# Side-chain recognition between a minibinder and HB

The target is HB from Eubacteriales: MNKTELIAAVAEDVGVGKKDTEQVLNAFFSTVQETLKQNDKVQIPGFGSFEVRERAARTGRNPHTGETIEIAAAKVPAFKPEKGLKDAIQ

The starting minibinder has the sequence: MNKYQKELLKAAEEGDPEAFLKGLKKVAKHADDPKYKAWYEEQAKELETDLENRKKVLMESDDDDEENAAQDAVYTPAEDVAAFLKYQ

Co-folded model of the target and the binder:
């Protein structure tokens, strides 16, 4: 299922037009993105949470020379499912 | 860098470990230097293990620390490889 198919399914389920449904879903994703940019979680009870995983700066190795390479810190988005979602897909 | 290495670096920067795994296998397949080939294959094997472990832990565990560790592990191979590719 791609985004277009998701919009159509949600619109049918709620009884709302696809254009309005698309606007709502785009606003949802934008809100999640903005919340994560502020290093906050989006917690959806019974479903799961969107969060940021922080990757510490560290050293790696050049596989040919054995020399150390600096690896900068980074942030990675993640989703953590909750029990309600885990149980629903059994 | 050749086209496979460029694609691999792009996948690392996009933060998609499954796409990165596919890229690792392609780079390893086309690597001429046996030492680099072996290293890429080692990274692919590690990532396959980490992805399988993440799948199991996120579905079966209620322990936040265990879940966090499993999510974190899948990014280590991409960080190591990207650092090497950018270093050169």
């Amino acid at each position: 299922m791609n985004k277009t198919e998701l919009i159509a399914a949600v619109a049918e389920d709620v009884g709302v037009g696809k254009k309005d449904t698309e606007q709502v879903l785009n606003a949802f994703f934008s809100t999640v993105q903005e919340t994560l940019k502020q290093n906050d979680k989006v917690q959806i009870p019974g479903f799961g949470s969107f969060e940021v995983r922080e990757r510490a700066a560290r050293t790696g190795r050049n596989p040919h020379t054995g020399e150390t390479i600096e690896i900068a810190a980074a942030k990675v988005p993640a989703f953590k499912p909750e029990k309600g979602l885990k149980d629903a897909i059994q | 860098m050749n086209k496979y290495q460029k694609e691999l670096l792009k996948a690392a920067e996009e933060g998609d470990p499954e796409a990165f795994l596919k890229g690792l296998k392609k780079v390893a397949k086309h690597a001429d230097d046996p030492k680099y080939k072996a290293w890429y294959e080692e990274q692919a094997k590690e990532l396959e293990t980490d992805l399988e472990n993440r799948k199991k832990v996120l579905m079966e565990s209620d322990d936040d620390d265990e879940e966090n560790a499993a999510q974190d592990a899948v990014y280590t191979p991409a960080e190591d490889v990207a650092a090497f590719l950018k270093y050169q």

All structures and binding effects here are computed rather than measured, and may be mistaken.

## The target's Arg53 to Ile71 stretch

The first candidate is G15N+T76D. The binder's Gly15 lies in a loop with no lasting hold on the target, while Thr76, in helix 4, hydrogen-bonds to target Arg55 and shares a backbone hydrogen bond with target Arg58. The pair is computed to be unfavorable, and the starting design remains the parent. No reliable bound arrangement emerges, so neither edit can be singled out, although an added acid might have seemed a natural partner for the arginines.

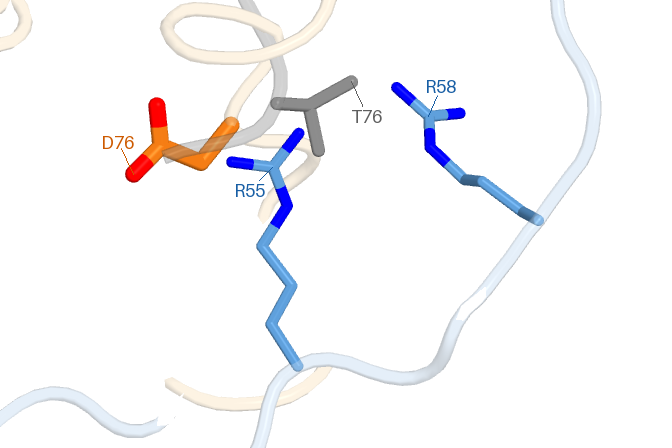
T76D beside target Arg55 and Arg58, with the old side chain gray, the new one orange and target residues blue. Each close-up shows one of several predicted models, with close polar atoms joined by dashes; a bond that most other predictions lack is treated as absent in the text.

K35I+Y87S alters Lys35 in helix 3, which rests against target His64 and hydrogen-bonds to its backbone, and Tyr87 in helix 4, which lies on target Ile69. These edits are expected to help, and both pass into the parent. Ile35 keeps the His64 packing without the hydrogen bond, and Ser87 still meets Ile69. The binder also gains a hydrogen bond from Asp33 to His64 and a contact from Phe84 to Ile69. A compact hydrophobic side chain may suit the histidine ring better than a flexible lysine, but this candidate cannot apportion the credit.

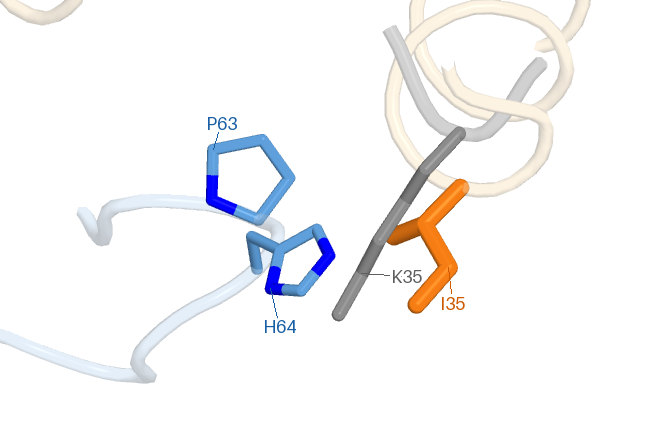
K35I with target Pro63 and His64.

Asp72, in binder helix 4, forms a salt bridge with target Arg53 and a backbone hydrogen bond with target Arg55. The edit D72W is computed to be strongly unfavorable, and the binder can no longer be placed with confidence. Lost charge, added bulk or both could be responsible.

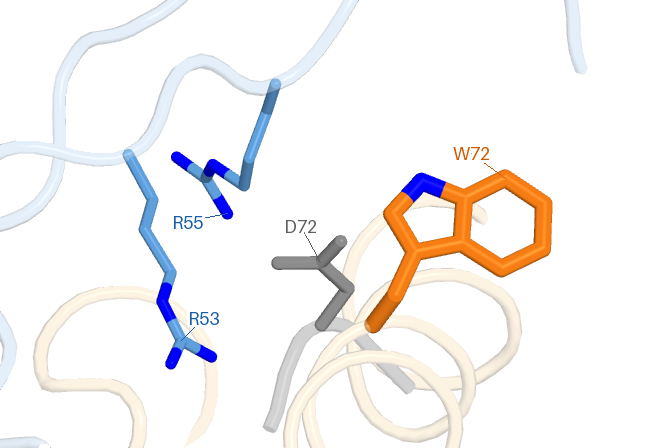
D72W with target Arg53 and Arg55.

A83N replaces a helix 4 alanine that sits against target Ile71. It is expected to hurt greatly. No dependable complex is available to inspect, but a larger, polar amide plausibly fits badly where a methyl group met a hydrocarbon surface.

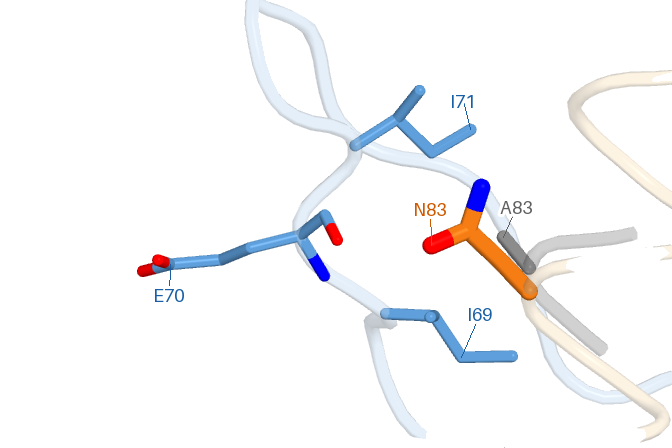
A83N near target Ile69, Glu70 and Ile71.

With D72G, the side chain that pairs with target Arg53 is removed altogether. The computed effect is strongly unfavorable, and the binding geometry is uncertain. Since glycine and tryptophan both fare badly, loss of the carboxylate is the simplest shared explanation, though glycine may also loosen the helix.

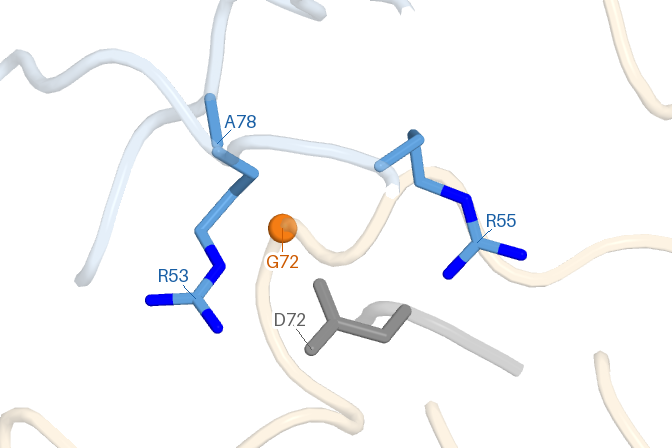
D72G laid onto the parent's pose, with target Arg53, Arg55 and Ala78.

Farther along helix 4, D80Q puts a neutral amide in place of an aspartate salt-bridged to target Arg58. This edit is expected to hurt. Gln80 only grazes target Ile71, and the binder loses the contacts of Thr76 with Arg58, Ala83 with Ile71 and Ser87 with Ile69. The salt bridge probably helps hold this whole stretch of the target against the helix.

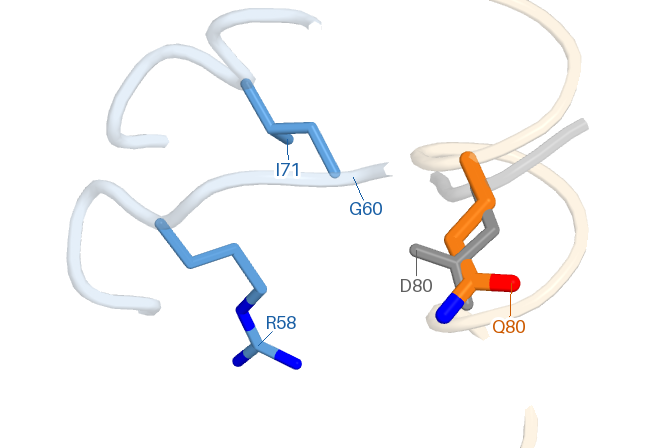
D80Q among target Arg58, Gly60 and Ile71.

## The target's Lys80 and Lys86, and the face of binder helix 4

L58M+F84L changes two hydrophobic binder residues. Leu58, in helix 3, has a backbone hydrogen bond to target Lys86, and Phe84, in helix 4, covers target Asn62, Pro63 and Ile69. The combination is computed to be favorable and becomes the parent. Met58 keeps the backbone bond and also reaches target Lys80 and Pro81, Leu84 retains the phenylalanine's partners, and binder Tyr36 gains a hydrogen bond to Asn62. Methionine's reach or leucine's smaller size could each account for the gain.

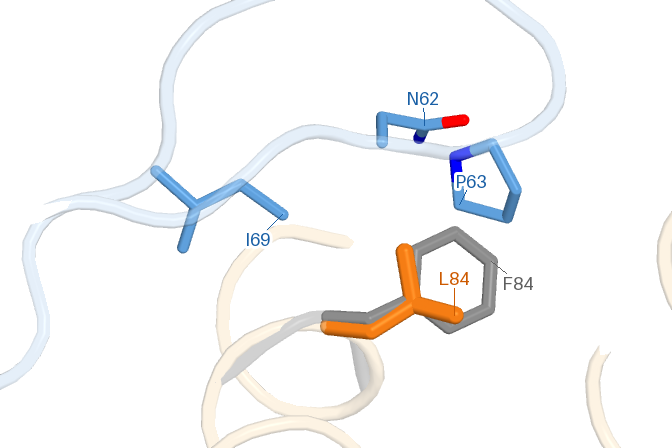
F84L against target Asn62, Pro63 and Ile69.

M58T+D80K shortens the methionine lying on target Lys80 and Pro81 and reverses the charge that faces target Arg58. Together the edits are expected to hurt severely, leaving no trustworthy model of the complex. Repulsion between the new lysine and Arg58 would agree with the D80Q result, although threonine may also cost packing and helix stability.

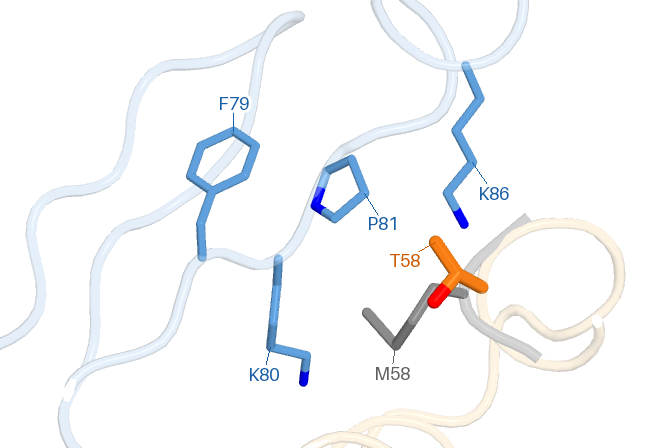
M58T laid onto the parent's pose, with target Phe79, Lys80, Pro81 and Lys86.

In M59Q+Q71I, the outgoing helix 3 methionine touches target Lys86 and Ile89, and the helix 4 glutamine hydrogen-bonds to the backbone of target Phe79. The result is computed to be about neutral, so the parent is retained. Gln59 now hydrogen-bonds to the Lys86 backbone, Ile71 of the binder leans on target Ala78 and Lys80, and binder Asp62 gains a salt bridge to Lys86. One site trades packing for a hydrogen bond while the other does the reverse, and the effects may cancel.

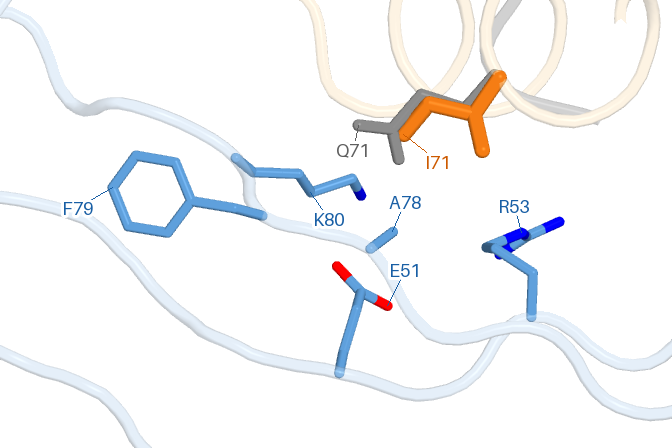
Q71I with target Glu51, Arg53, Ala78, Phe79 and Lys80.

M58F+E79P edits the methionine beside target Lys80 and Pro81 along with a helix 4 glutamate that lies along target Arg55 and forms salt bridges to it and Arg58. This candidate is computed to be highly unfavorable, with no well-defined binding mode. Proline removes the charge and tends to break helices, making it the likelier cause, but the phenylalanine is not tested alone.

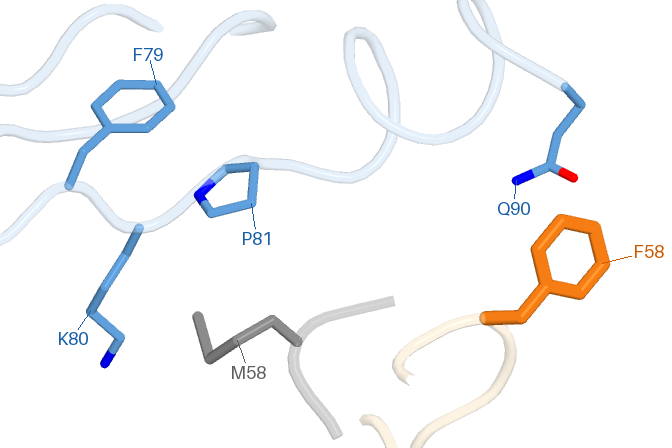
M58F laid onto the parent's pose, with target Phe79, Lys80, Pro81 and Gln90.

## Around the target's Pro63–His64 loop

Tyr36, in binder helix 3, hydrogen-bonds to target Asn62 and nestles against Pro63 and His64, while binder Leu84 meets target Asn62, Pro63 and Ile69. Changing both, Y36L+L84M is expected to hurt. Leu36 keeps only His64, and Met84 lets go of Ile69. The binder's Ile35 also loses His64, and its Thr76 loses the backbone bond to Arg58. The loop appears less fully enclosed, through either edit or both.

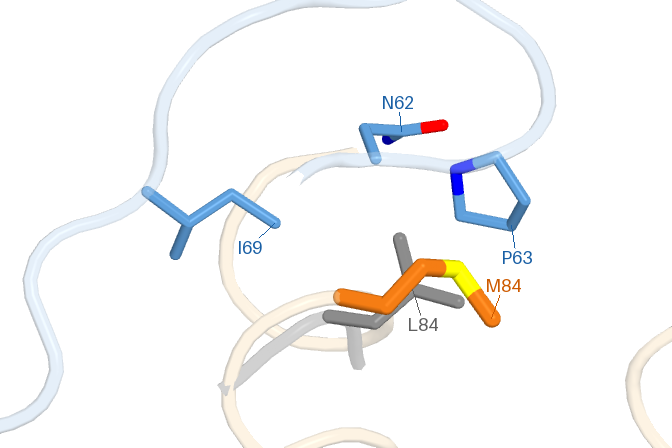
L84M with target Asn62, Pro63 and Ile69.

I35K restores the original lysine where isoleucine rests on target His64. The reversal is computed to be strongly unfavorable. Lys35 still touches His64, so the contacts alone do not explain the size of the effect. The result does isolate a preference for isoleucine here, suggesting that K35I contributes to the earlier paired gain.

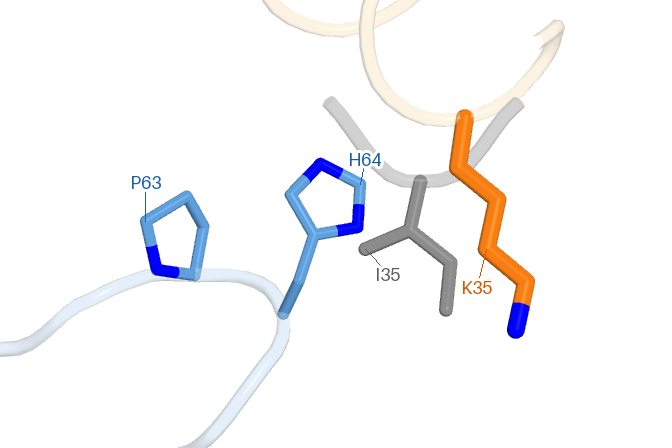
I35K beside target Pro63 and His64.

D33L+T76Q replaces a loop aspartate hydrogen-bonded to target His64 and the threonine that engages target Arg55 and Arg58. The pair is expected to hurt badly, and the binder's placement becomes unreliable. Leucine cannot supply a side-chain hydrogen bond, and glutamine may be too long for the threonine's site, but their shares are unknown.

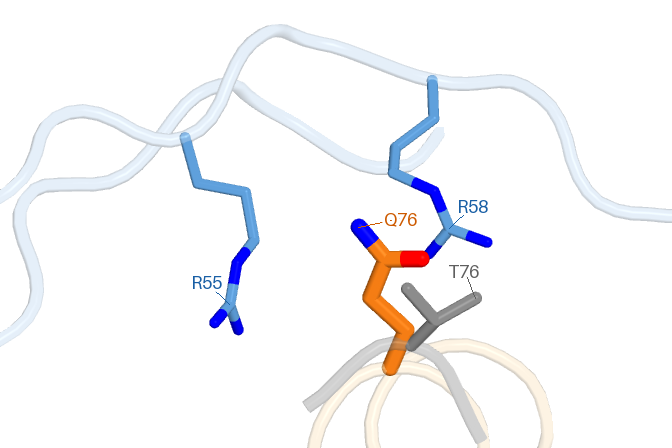
T76Q with target Arg55 and Arg58.

## Acidic side chains along binder helix 4

E79M puts an uncharged chain of similar length in place of the glutamate bridging target Arg55 and Arg58. Its computed effect is unfavorable. Met79 lies against target Arg55 and Ile71, but the salt bridges disappear, as do binder Met59's packing on Lys86 and binder Thr76's backbone bond to Arg58. Hydrophobic contact apparently does not repay the lost charge pairing.

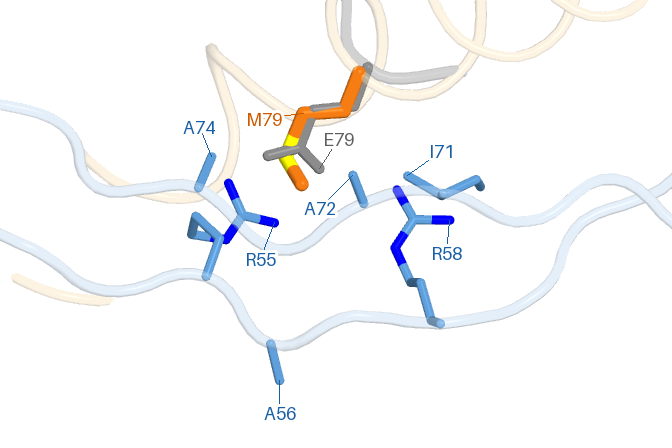
E79M with target residues including Arg55, Arg58 and Ile71.

Y36W+D80E enlarges both the aromatic ring on target Asn62, Pro63 and His64 and the acid paired with target Arg58. These edits are computed to be very unfavorable. Trp36 still covers those residues but lacks the Asn62 hydrogen bond, and Glu80 rests on target Ile71 instead of bridging to Arg58. The binder's Asp72 and Thr76 gain arginine contacts, yet Met58 leaves target Lys80, and Gln71 and Asp72 lose their hydrogen bonds involving backbone. Keeping each residue's chemical class is evidently not enough, perhaps because one or both larger side chains shift the interface.

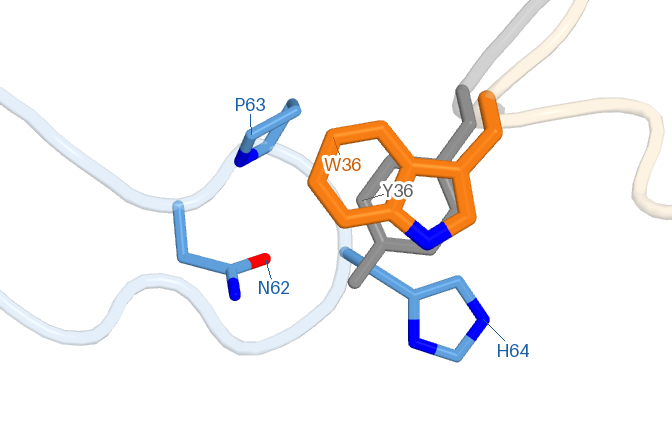
Y36W against target Asn62, Pro63 and His64.

E67Q neutralizes a glutamate early in helix 4 that lies against target Lys80 and forms a salt bridge with target Lys86. The edit is expected to help and is carried forward. Gln67 only brushes the two lysines, while the binder's loop residue Asp62 takes up a salt bridge to Lys86. That pairing may be better placed, although it also appears in the neutral M59Q+Q71I candidate and so may not be the whole explanation.

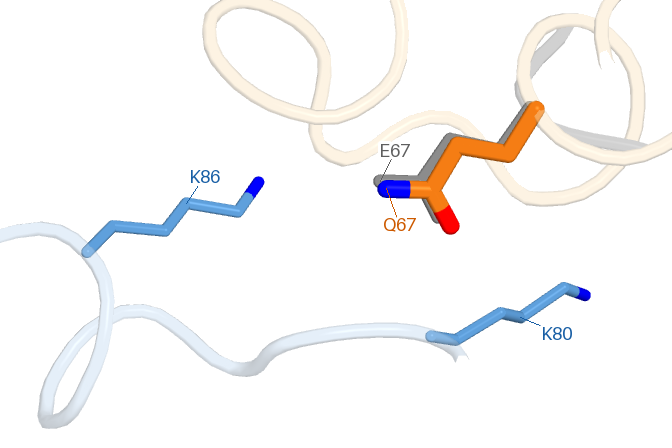
E67Q with target Lys80 and Lys86.

## The interface as a whole

The best design carries K35I+L58M+E67Q+F84L+Y87S and is computed to be far more favorable than the start, with a confidently modelled interface. Its sequence is: MNKYQKELLKAAEEGDPEAFLKGLKKVAKHADDPIYKAWYEEQAKELETDLENRKKVMMESDDDDEQNAAQDAVYTPAEDVAALLKSQ

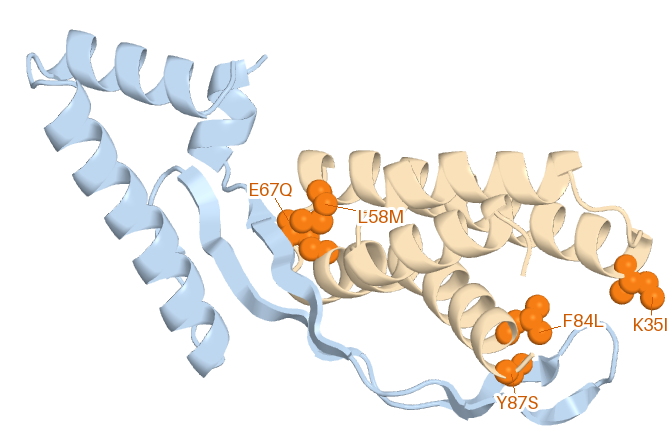
The final complex, with the target pale blue, the binder pale orange and side chains that differ from the start as orange spheres.

The predictions favor a binder helix that presents acids to the target's arginines: Asp72 to Arg53, Glu79 to Arg55 and Arg58, and Asp80 to Arg58. Among them, binder Thr76 supplies a hydrogen bond to Arg55, and the small Ala83 fits against target Ile71. Binder Asp64, Asn68 and Tyr75 extend this face, though no candidate tests them.

Around target Pro63 and His64, the favored surface is largely hydrophobic and aromatic, built from binder Ile35, Tyr36, Trp39 and Leu84, with a hydrogen bond from Asp33. The region around target Lys80 and Lys86 seems more accommodating. There the binder packs with Met58 and Met59, tolerates a joint exchange at positions 59 and 71, and does better with neutral glutamine than glutamate at 67, so not every salt bridge is worth keeping.

The predictions disfavor removing the binder's charge at 72, 79 or 80, placing lysine at 35, or placing asparagine at 83. On the weaker evidence of paired edits, they also argue against proline within helix 4, a longer acid at 80, and replacement of Tyr36 or Thr76.